Design review: a minibinder for tetratricopeptide repeat protein 9C

The target is tetratricopeptide repeat protein 9C from Amphibalanus amphitrite.

Target sequence: MAEASGTITANAKYETAFKYKQDGNEAFKAKNFKLAIRNYHKALLYIRGIDQHAVKLPAMLGNARQQRDREQRQSELTEELTGSVDALKVDTYNNLTAALLQCEDRFDLQKILEYCDEVAELSPNNQKCLFRRGQAYARAGDYEEAERCLLKARELLKEKDPAIEKLLVTCRQNLKVQHEKQRSMCRNMFGS

Starting binder: SDDDDNFAVDDDVSQEVLRKMVRRLSRERGISRAEIRAILRGLPVDDLYQLAFQFLPVLDAEA

A model of the two together, with the target as the first chain:
């Protein structure tokens, strides 16, 4: 007998969210990035269910029965479970942004930056998050911000990361091109 | 989709769950879908996400 979402324990919500994150990872490995994105969003919905109290429908729509929206949910959130939920949230957002970066028709700079902000709230100076932020700015053509993010990500690592170094080279090359376009544009506007 | 029926949530999954919720409420309560959508649009976006979560397990159990 399945319970409504409002009566599912925090641990059961966590286990379901973890399964969706793993399903998203499998879709990602198969290069089905749209399916990966869907599964990561399902994981995040279950995670939101751990973090927030149930919402009653407005009275005009009638109320669902949930009088035992248990305060026991607070007692079910141990330090260990809270830490596991936070780690899952960080992983899910990082993997979601990686999938969004792989989809040409799903790229949205502001959305990716918002997800990176969620990670930063839980894990300040998360290296993978800074790298994803740098990738997003580079994809959007903001190579100055991309370089700034990537230099910070590099600072956090003890060893060189070839992906960071390659993207830094790309950013610097594109900055040179942008600077030359701006100089050429200025020459054309002021003289011929 | 891009029509006036979109909620303020930022992902396709939450949109789909909320649309299914609206359809179910309309059938069960006899209130038009348009009226239900108008009421839900008055909610904060975080409440819309929580409603989507509350209905997602029901949909998963039926699949």
């Amino acid at each position: 007998m399945a319970e409504a979402s409002g009566t599912i324990t925090a641990n059961a919500k966590y286990e379901t969210a973890f399964k969706y994150k793993q399903d998203g990872n499998e879709a990602f490995k198969a290069k089905n990035f749209k399916l990966a994105i869907r599964n990561y969003h399902k994981a995040l919905l279950y995670i939101r269910g751990i973090d927030q109290h149930a919402v009653k429908l407005p009275a005009m729509l009638g109320n669902a029965r949930q009088q035992r929206d248990r305060e026991q949910r607070q007692s079910e959130l141990t330090e260990e479970l809270t830490g596991s939920v936070d780690a899952l949230k960080v992983d899910t957002y990082n993997n979601l942004t990686a999938a969004l970066l792989q989809c040409e028709d799903r790229f949205d700079l502001q959305k990716i930056l918002e997800y990176c902000d969620e990670v930063a709230e839980l894990s300040p100076n998360n290296q993978k998050c800074l790298f994803r932020r740098g990738q997003a700015y580079a994809r959007a053509g903001d190579y100055e911000e991309a370089e700034r993010c990537l230099l910070k990500a590099r600072e956090l690592l003890k060893e060189k990361d070839p992906a960071i170094e390659k993207l830094l080279v790309t950013c610097r090359q594109n900055l040179k091109v942008q600077h030359e376009k701006q100089r050429s544009m200025c020459r054309n506007m002021f003289g011929s | 989709s891009d029509d006036d029926d979109n909620f303020a949530v930022d992902d396709d999954v939450s949109q789909e769950v909320l649309r299914k919720m609206v359809r179910r409420l309309s059938r069960e309560r006899g209130i038009s879908r348009a009226e239900i959508r108008a009421i839900l649009r008055g909610l904060p976006v975080d409440d819309l996400y929580q409603l989507a979560f509350q209905f997602l397990p029901v949909l998963d159990a039926e699949a």

All structures and outcomes here are computed predictions about the interface, and none has been tested by experiment.

Step 1 swaps binder Asp12 to Asn and Glu16 to Asp, and the variant underperforms in silico against the starting design, which remains the reference. Asp12 forms a salt bridge with target Arg106, as Glu16 does with target Arg38, while the replacements only graze these arginines. Asn has no charge and Asp has less reach than Glu, so either swap could account for the loss.

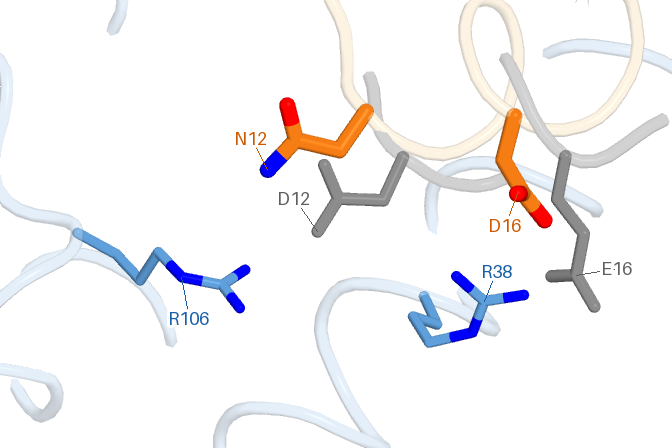
Binder Asp12 to Asn and Glu16 to Asp beside target Arg38 and Arg106, with old side chains gray, new ones orange and target residues blue. The close-ups each come from a single predicted structure, whose polar contacts are dashed; only those that persist from model to model count as bonds in the text.

Step 2, Gln50 to Arg with Gln54 to Thr, leaves predicted binding about the same. Gln50 lies against target His53, Ala54 and Val55; Arg50 keeps Val55 and hydrogen bonds to the His53 backbone. Gln54 touches target Ala54 and bonds to the Val55 backbone, whereas Thr54 finds no lasting partner. Gains and losses may cancel, or these contacts may matter little. Neither swap is kept.

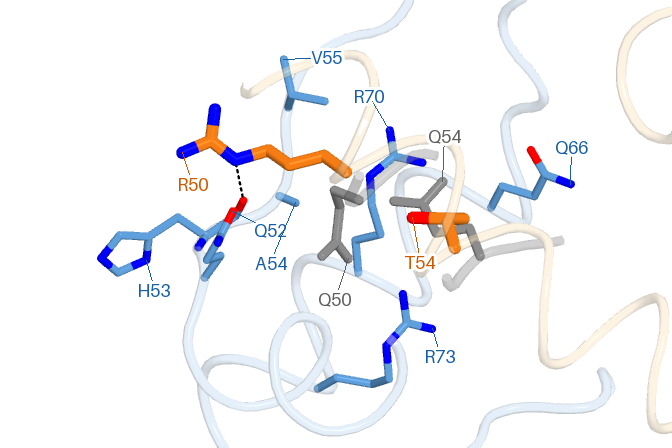
Binder Gln50 to Arg and Gln54 to Thr near target His53, Ala54 and Val55.

In step 3, Ile39 to Glu and Leu56 to Glu are predicted to weaken binding severely. In the reference, Ile39 nestles against target Pro58, Met60 and Leu61, and Leu56 against target Lys42, Leu45 and Tyr46. The variant cannot be placed reliably on the target, plausibly because burying a carboxylate in either largely nonpolar patch is costly.

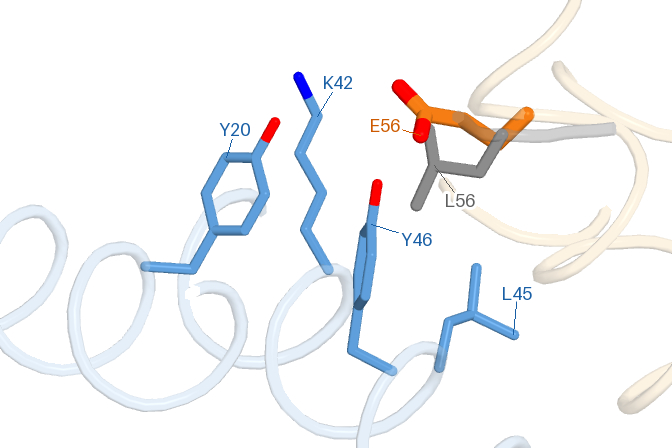
Binder Leu56 to Glu, overlaid on the reference pose, with target Tyr20, Lys42, Leu45 and Tyr46.

Step 4 combines Asp12 to Glu with Gln54 to Glu and outperforms the reference in silico. The longer Glu12 preserves the salt bridge to target Arg106. Glu54 leaves target Ala54 and Val55 to rest against Arg65, and binder Asp47 gains a hydrogen bond to target His53. The credit cannot be divided between the swaps, and both enter the new reference.

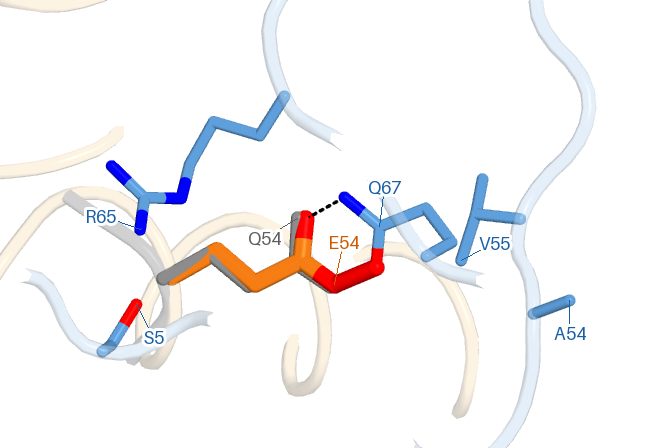
Binder Gln54 to Glu among target Ala54, Val55 and Arg65.

Glu35 to Asp and Asp46 to Tyr, in step 5, are predicted to weaken binding and are dropped. Asp35 gives up a faint contact with target Met60. Where Asp46 only brushes target Arg48 and His53, Tyr46 leans on target Gln52 and hydrogen bonds to it. However, binder Asp47 and Gln50 lose their contacts with target His53, which may outweigh that gain.

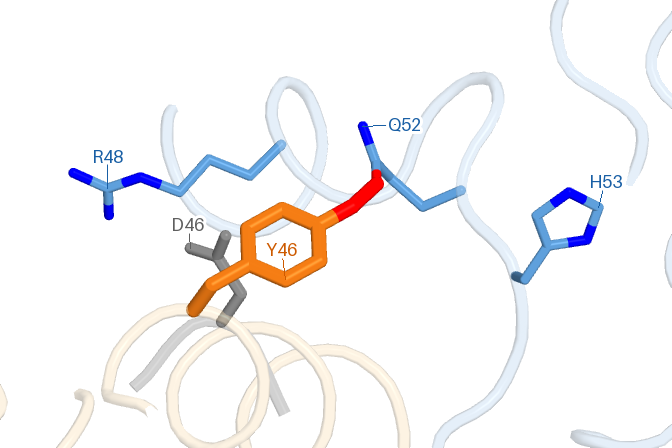
Binder Asp46 to Tyr beside target Arg48, Gln52 and His53.

Step 6 swaps Arg29 to Met and Ile39 to Phe, and underperforms badly in silico. No trustworthy pose emerges. Met cannot reproduce the side-chain hydrogen bond from Arg29 to the backbone of target Leu61, and a phenyl ring may be too bulky where Ile39 meets target Pro58, Met60 and Leu61. The reference stands.

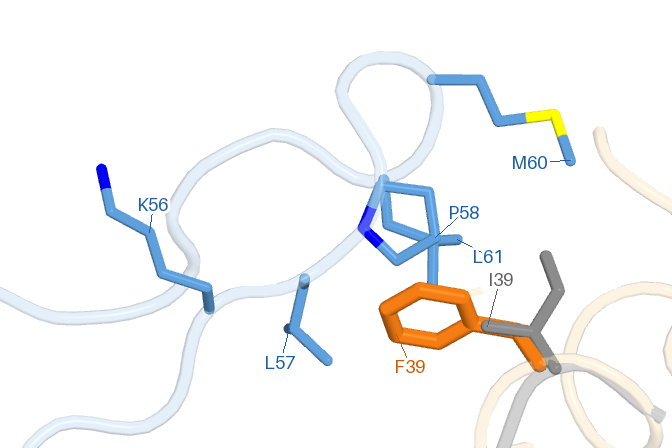
Binder Ile39 to Phe, overlaid on the reference pose, near target Pro58, Met60 and Leu61.

With Ile31 to Val and Tyr49 to Lys, step 7 is predicted to weaken binding greatly. Ile31 ordinarily touches target Met60 and Tyr49 lies along target Arg48, but the variant's placement is too uncertain to assign contacts. Val may fall short of the methionine, and Lys would put a positive charge beside the arginine in place of an aromatic ring. Both swaps are discarded.

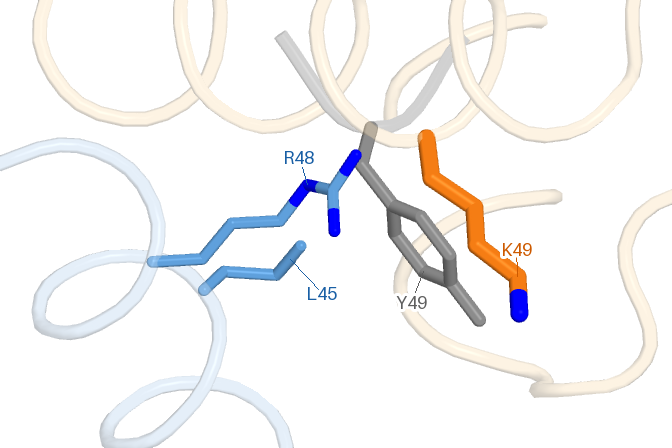
Binder Tyr49 to Lys with target Leu45 and Arg48.

Step 8 swaps Asp47 to Asn and Phe53 to Ala, outperforms the reference in silico and replaces it. Asn47 stays against target Val55 but loses the hydrogen bond to His53. Phe53 spreads across target Ser5, Lys13, Leu45, Tyr46 and Gly49, whereas Ala53 sits against Leu45 and Arg48. Further along the same helix, binder Asp60 trades a salt bridge with target Lys42 for a hydrogen bond to Tyr46. A smaller side chain may let the helix seat better, though the pair does not isolate that effect.

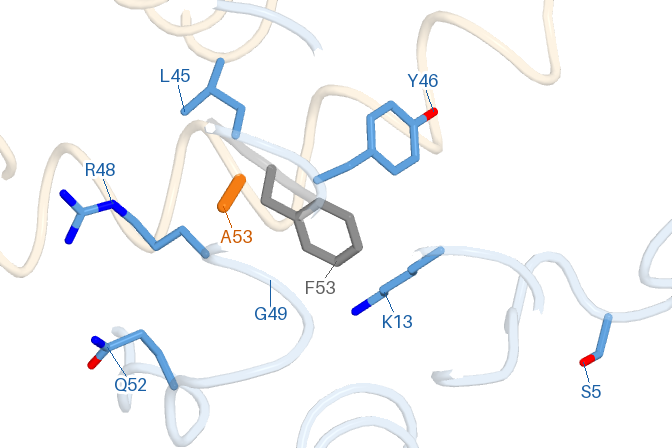
Binder Phe53 to Ala facing target Lys13, Leu45, Tyr46, Arg48 and Gly49.

Step 9, Leu51 to Gln with Leu56 to Phe, underperforms in silico by a wide margin. The reference sets Leu51 against target Val55 and Leu57, and Leu56 against target Lys42, Leu45 and Tyr46; the variant has no dependable binding mode. A polar amide probably suits the first patch poorly, and a rigid ring may crowd the second.

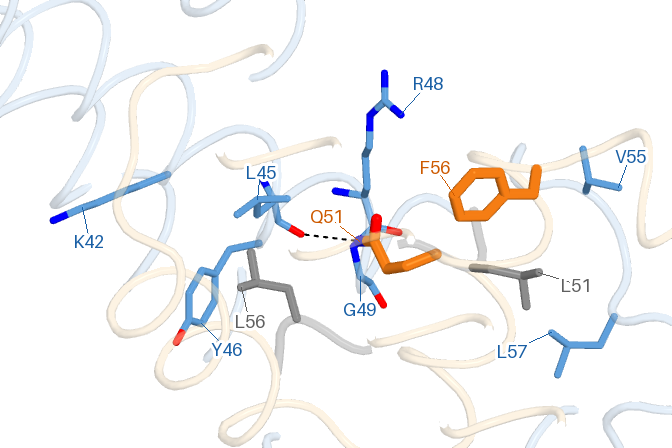
Binder Leu51 to Gln and Leu56 to Phe with target Lys42, Leu45, Tyr46, Val55 and Leu57.

In step 10, Asp46 to Glu and Ala53 to Phe are predicted to weaken binding sharply. Glu46 turns a marginal contact with target Arg48 into a salt bridge. Phe53 leaves that arginine and again covers target Lys13, Leu45, Tyr46 and Gly49, while binder Pro57 and Asp60 lose their contacts with Tyr46. This reverses the Asp60 shift of step 8 and suggests that the ring unseats the end of the helix, though Glu46 may contribute. The reference keeps Asp46 and Ala53.

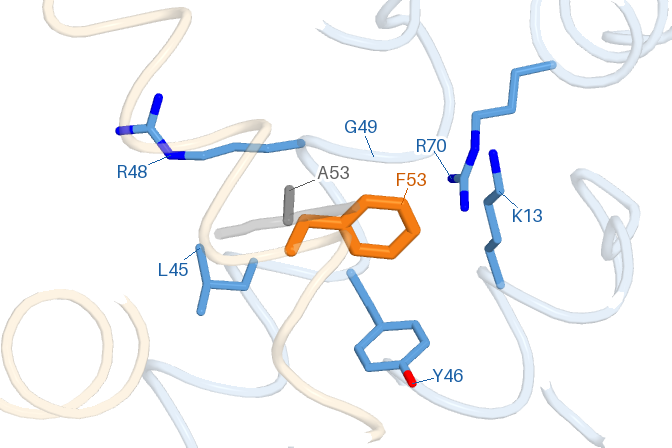
Binder Ala53 to Phe facing target Lys13, Leu45, Tyr46, Arg48 and Gly49.

Step 11 swaps Ile39 to Val and Glu54 to Asp, and underperforms heavily in silico. The complex is too uncertain to interpret, but each side chain is a carbon shorter. Val39 may underfill the patch at target Pro58, Met60 and Leu61, and Asp54 may miss the target Val55 backbone, to which Glu54 hydrogen bonds in the current reference.

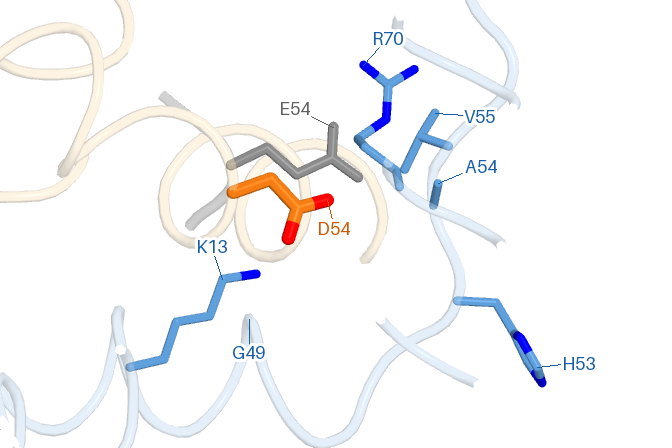
Binder Glu54 to Asp, overlaid on the reference pose, near target His53, Ala54 and Val55.

Leu51 to Met and Ala53 to Met make up step 12, which is predicted to weaken binding greatly. Met51 fails to hold the leucine's contacts with target Val55 and Leu57. Met53 keeps target Leu45 but exchanges Arg48 for Lys13 and Tyr46, much as Phe does, and binder Leu56 comes away from Leu45. Bulk at position 53 is again suspect, although the loss at 51 could be enough.

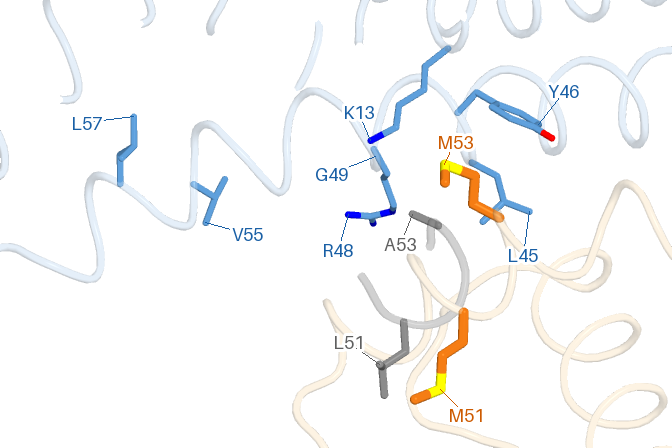
Binder Leu51 to Met and Ala53 to Met with target Lys13, Leu45, Tyr46, Val55 and Leu57.

Step 13 brings Leu51 to Glu and Asp60 to Tyr, and the variant underperforms severely in silico. It yields no credible pose. Glu51 would press a charge against target Val55 and Leu57, while Tyr60 removes the compact carboxylate that accepts hydrogen bonds from target Tyr20 and Tyr46. Either could be responsible, and neither is kept.

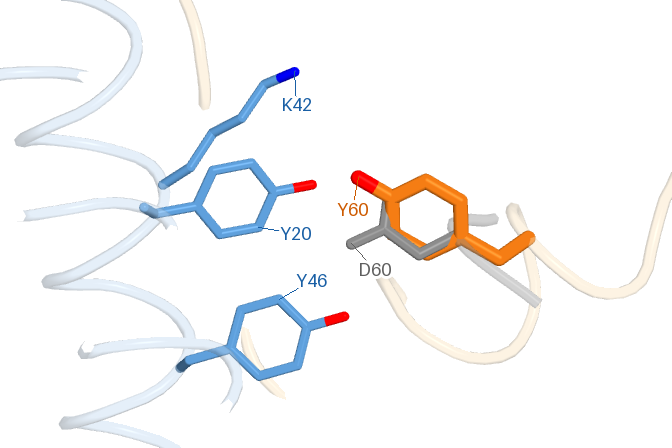
Binder Asp60 to Tyr, overlaid on the reference pose, beside target Tyr20, Lys42 and Tyr46.

In step 14, Arg29 to Lys and Ala52 to Ser are predicted to weaken binding by a large margin, so the reference holds. Lys29 retains the arginine's current hydrogen bond to the target Gly62 backbone and adds contact with Leu61. Ser52 touches target Leu45, as Ala does. The binder shifts on the target, but these local contacts do not explain the loss.

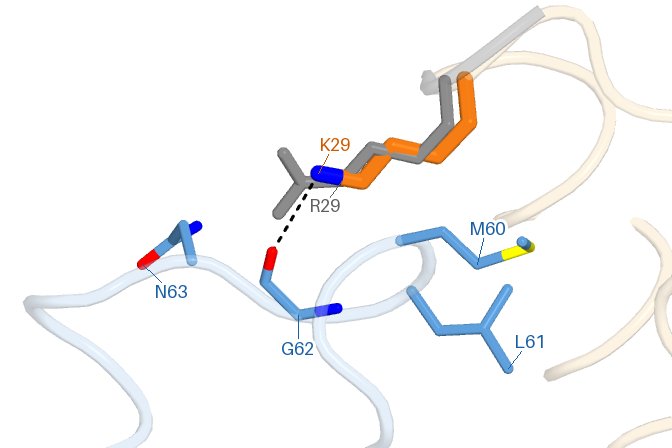
Binder Arg29 to Lys near target Met60, Leu61, Gly62 and Asn63.

Step 15 swaps Asn47 to Asp and Glu54 to Gln, and is predicted to strengthen binding. Both restore starting residues, and both are kept. Asp47 stays on target Val55 and regains its hydrogen bond to His53, while Gln54 gives up the Val55 backbone bond and only skims His53. The recovered bond may help, but step 8 improves despite losing it, so the cause is uncertain.

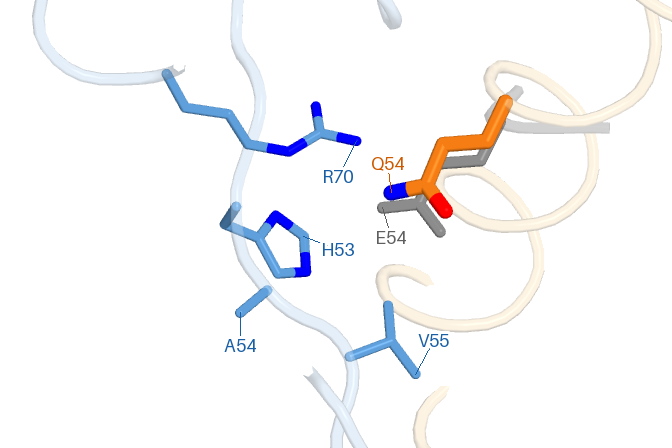
Binder Glu54 to Gln near target His53, Ala54, Val55 and Arg70.

The best design overall comes from step 15: SDDDDNFAVDDEVSQEVLRKMVRRLSRERGISRAEIRAILRGLPVDDLYQLAAQFLPVLDAEA

It far outperforms the starting design in silico and has a confidently predicted interface, yet differs only by Asp12 to Glu and Phe53 to Ala. Neither swap is tested alone.

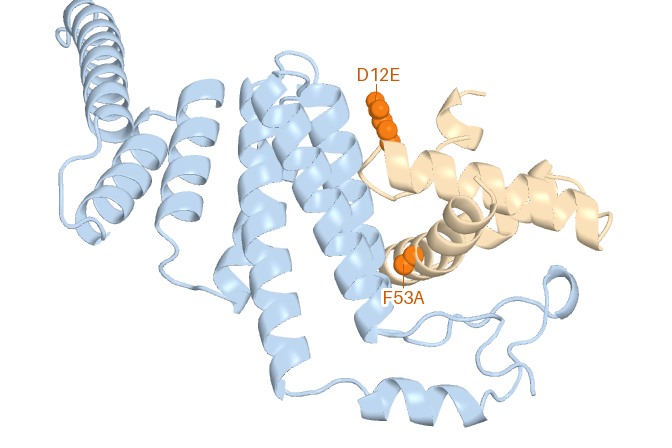
The whole final complex, with the target pale blue, the binder pale orange, and binder Glu12 and Ala53 as orange spheres.

The predictions favor a binder with closely fitted aliphatic side chains: Ile39 on target Pro58 and Leu61, Leu51 on target Val55 and Leu57, and Leu56 among target Lys42, Leu45 and Tyr46. Every variant that alters one of these fares far worse, although always with a second swap present. Binder position 53 appears to need a small residue such as Ala against target Leu45 and Arg48, with binder Tyr49 also resting on that arginine.

Around this core, the predictions favor acidic binder residues: Glu12 and Glu16 for target Arg106 and Arg38, Asp46 for target Arg48, Asp47 for target His53, and Asp60 for target Tyr20 and Tyr46. Binder positions 50 and 54 seem to allow some variation. The changes to avoid, on this computed evidence, are charge, polarity or altered size at the aliphatic positions, bulk at position 53, and loss of charge or reach at positions 12 and 16.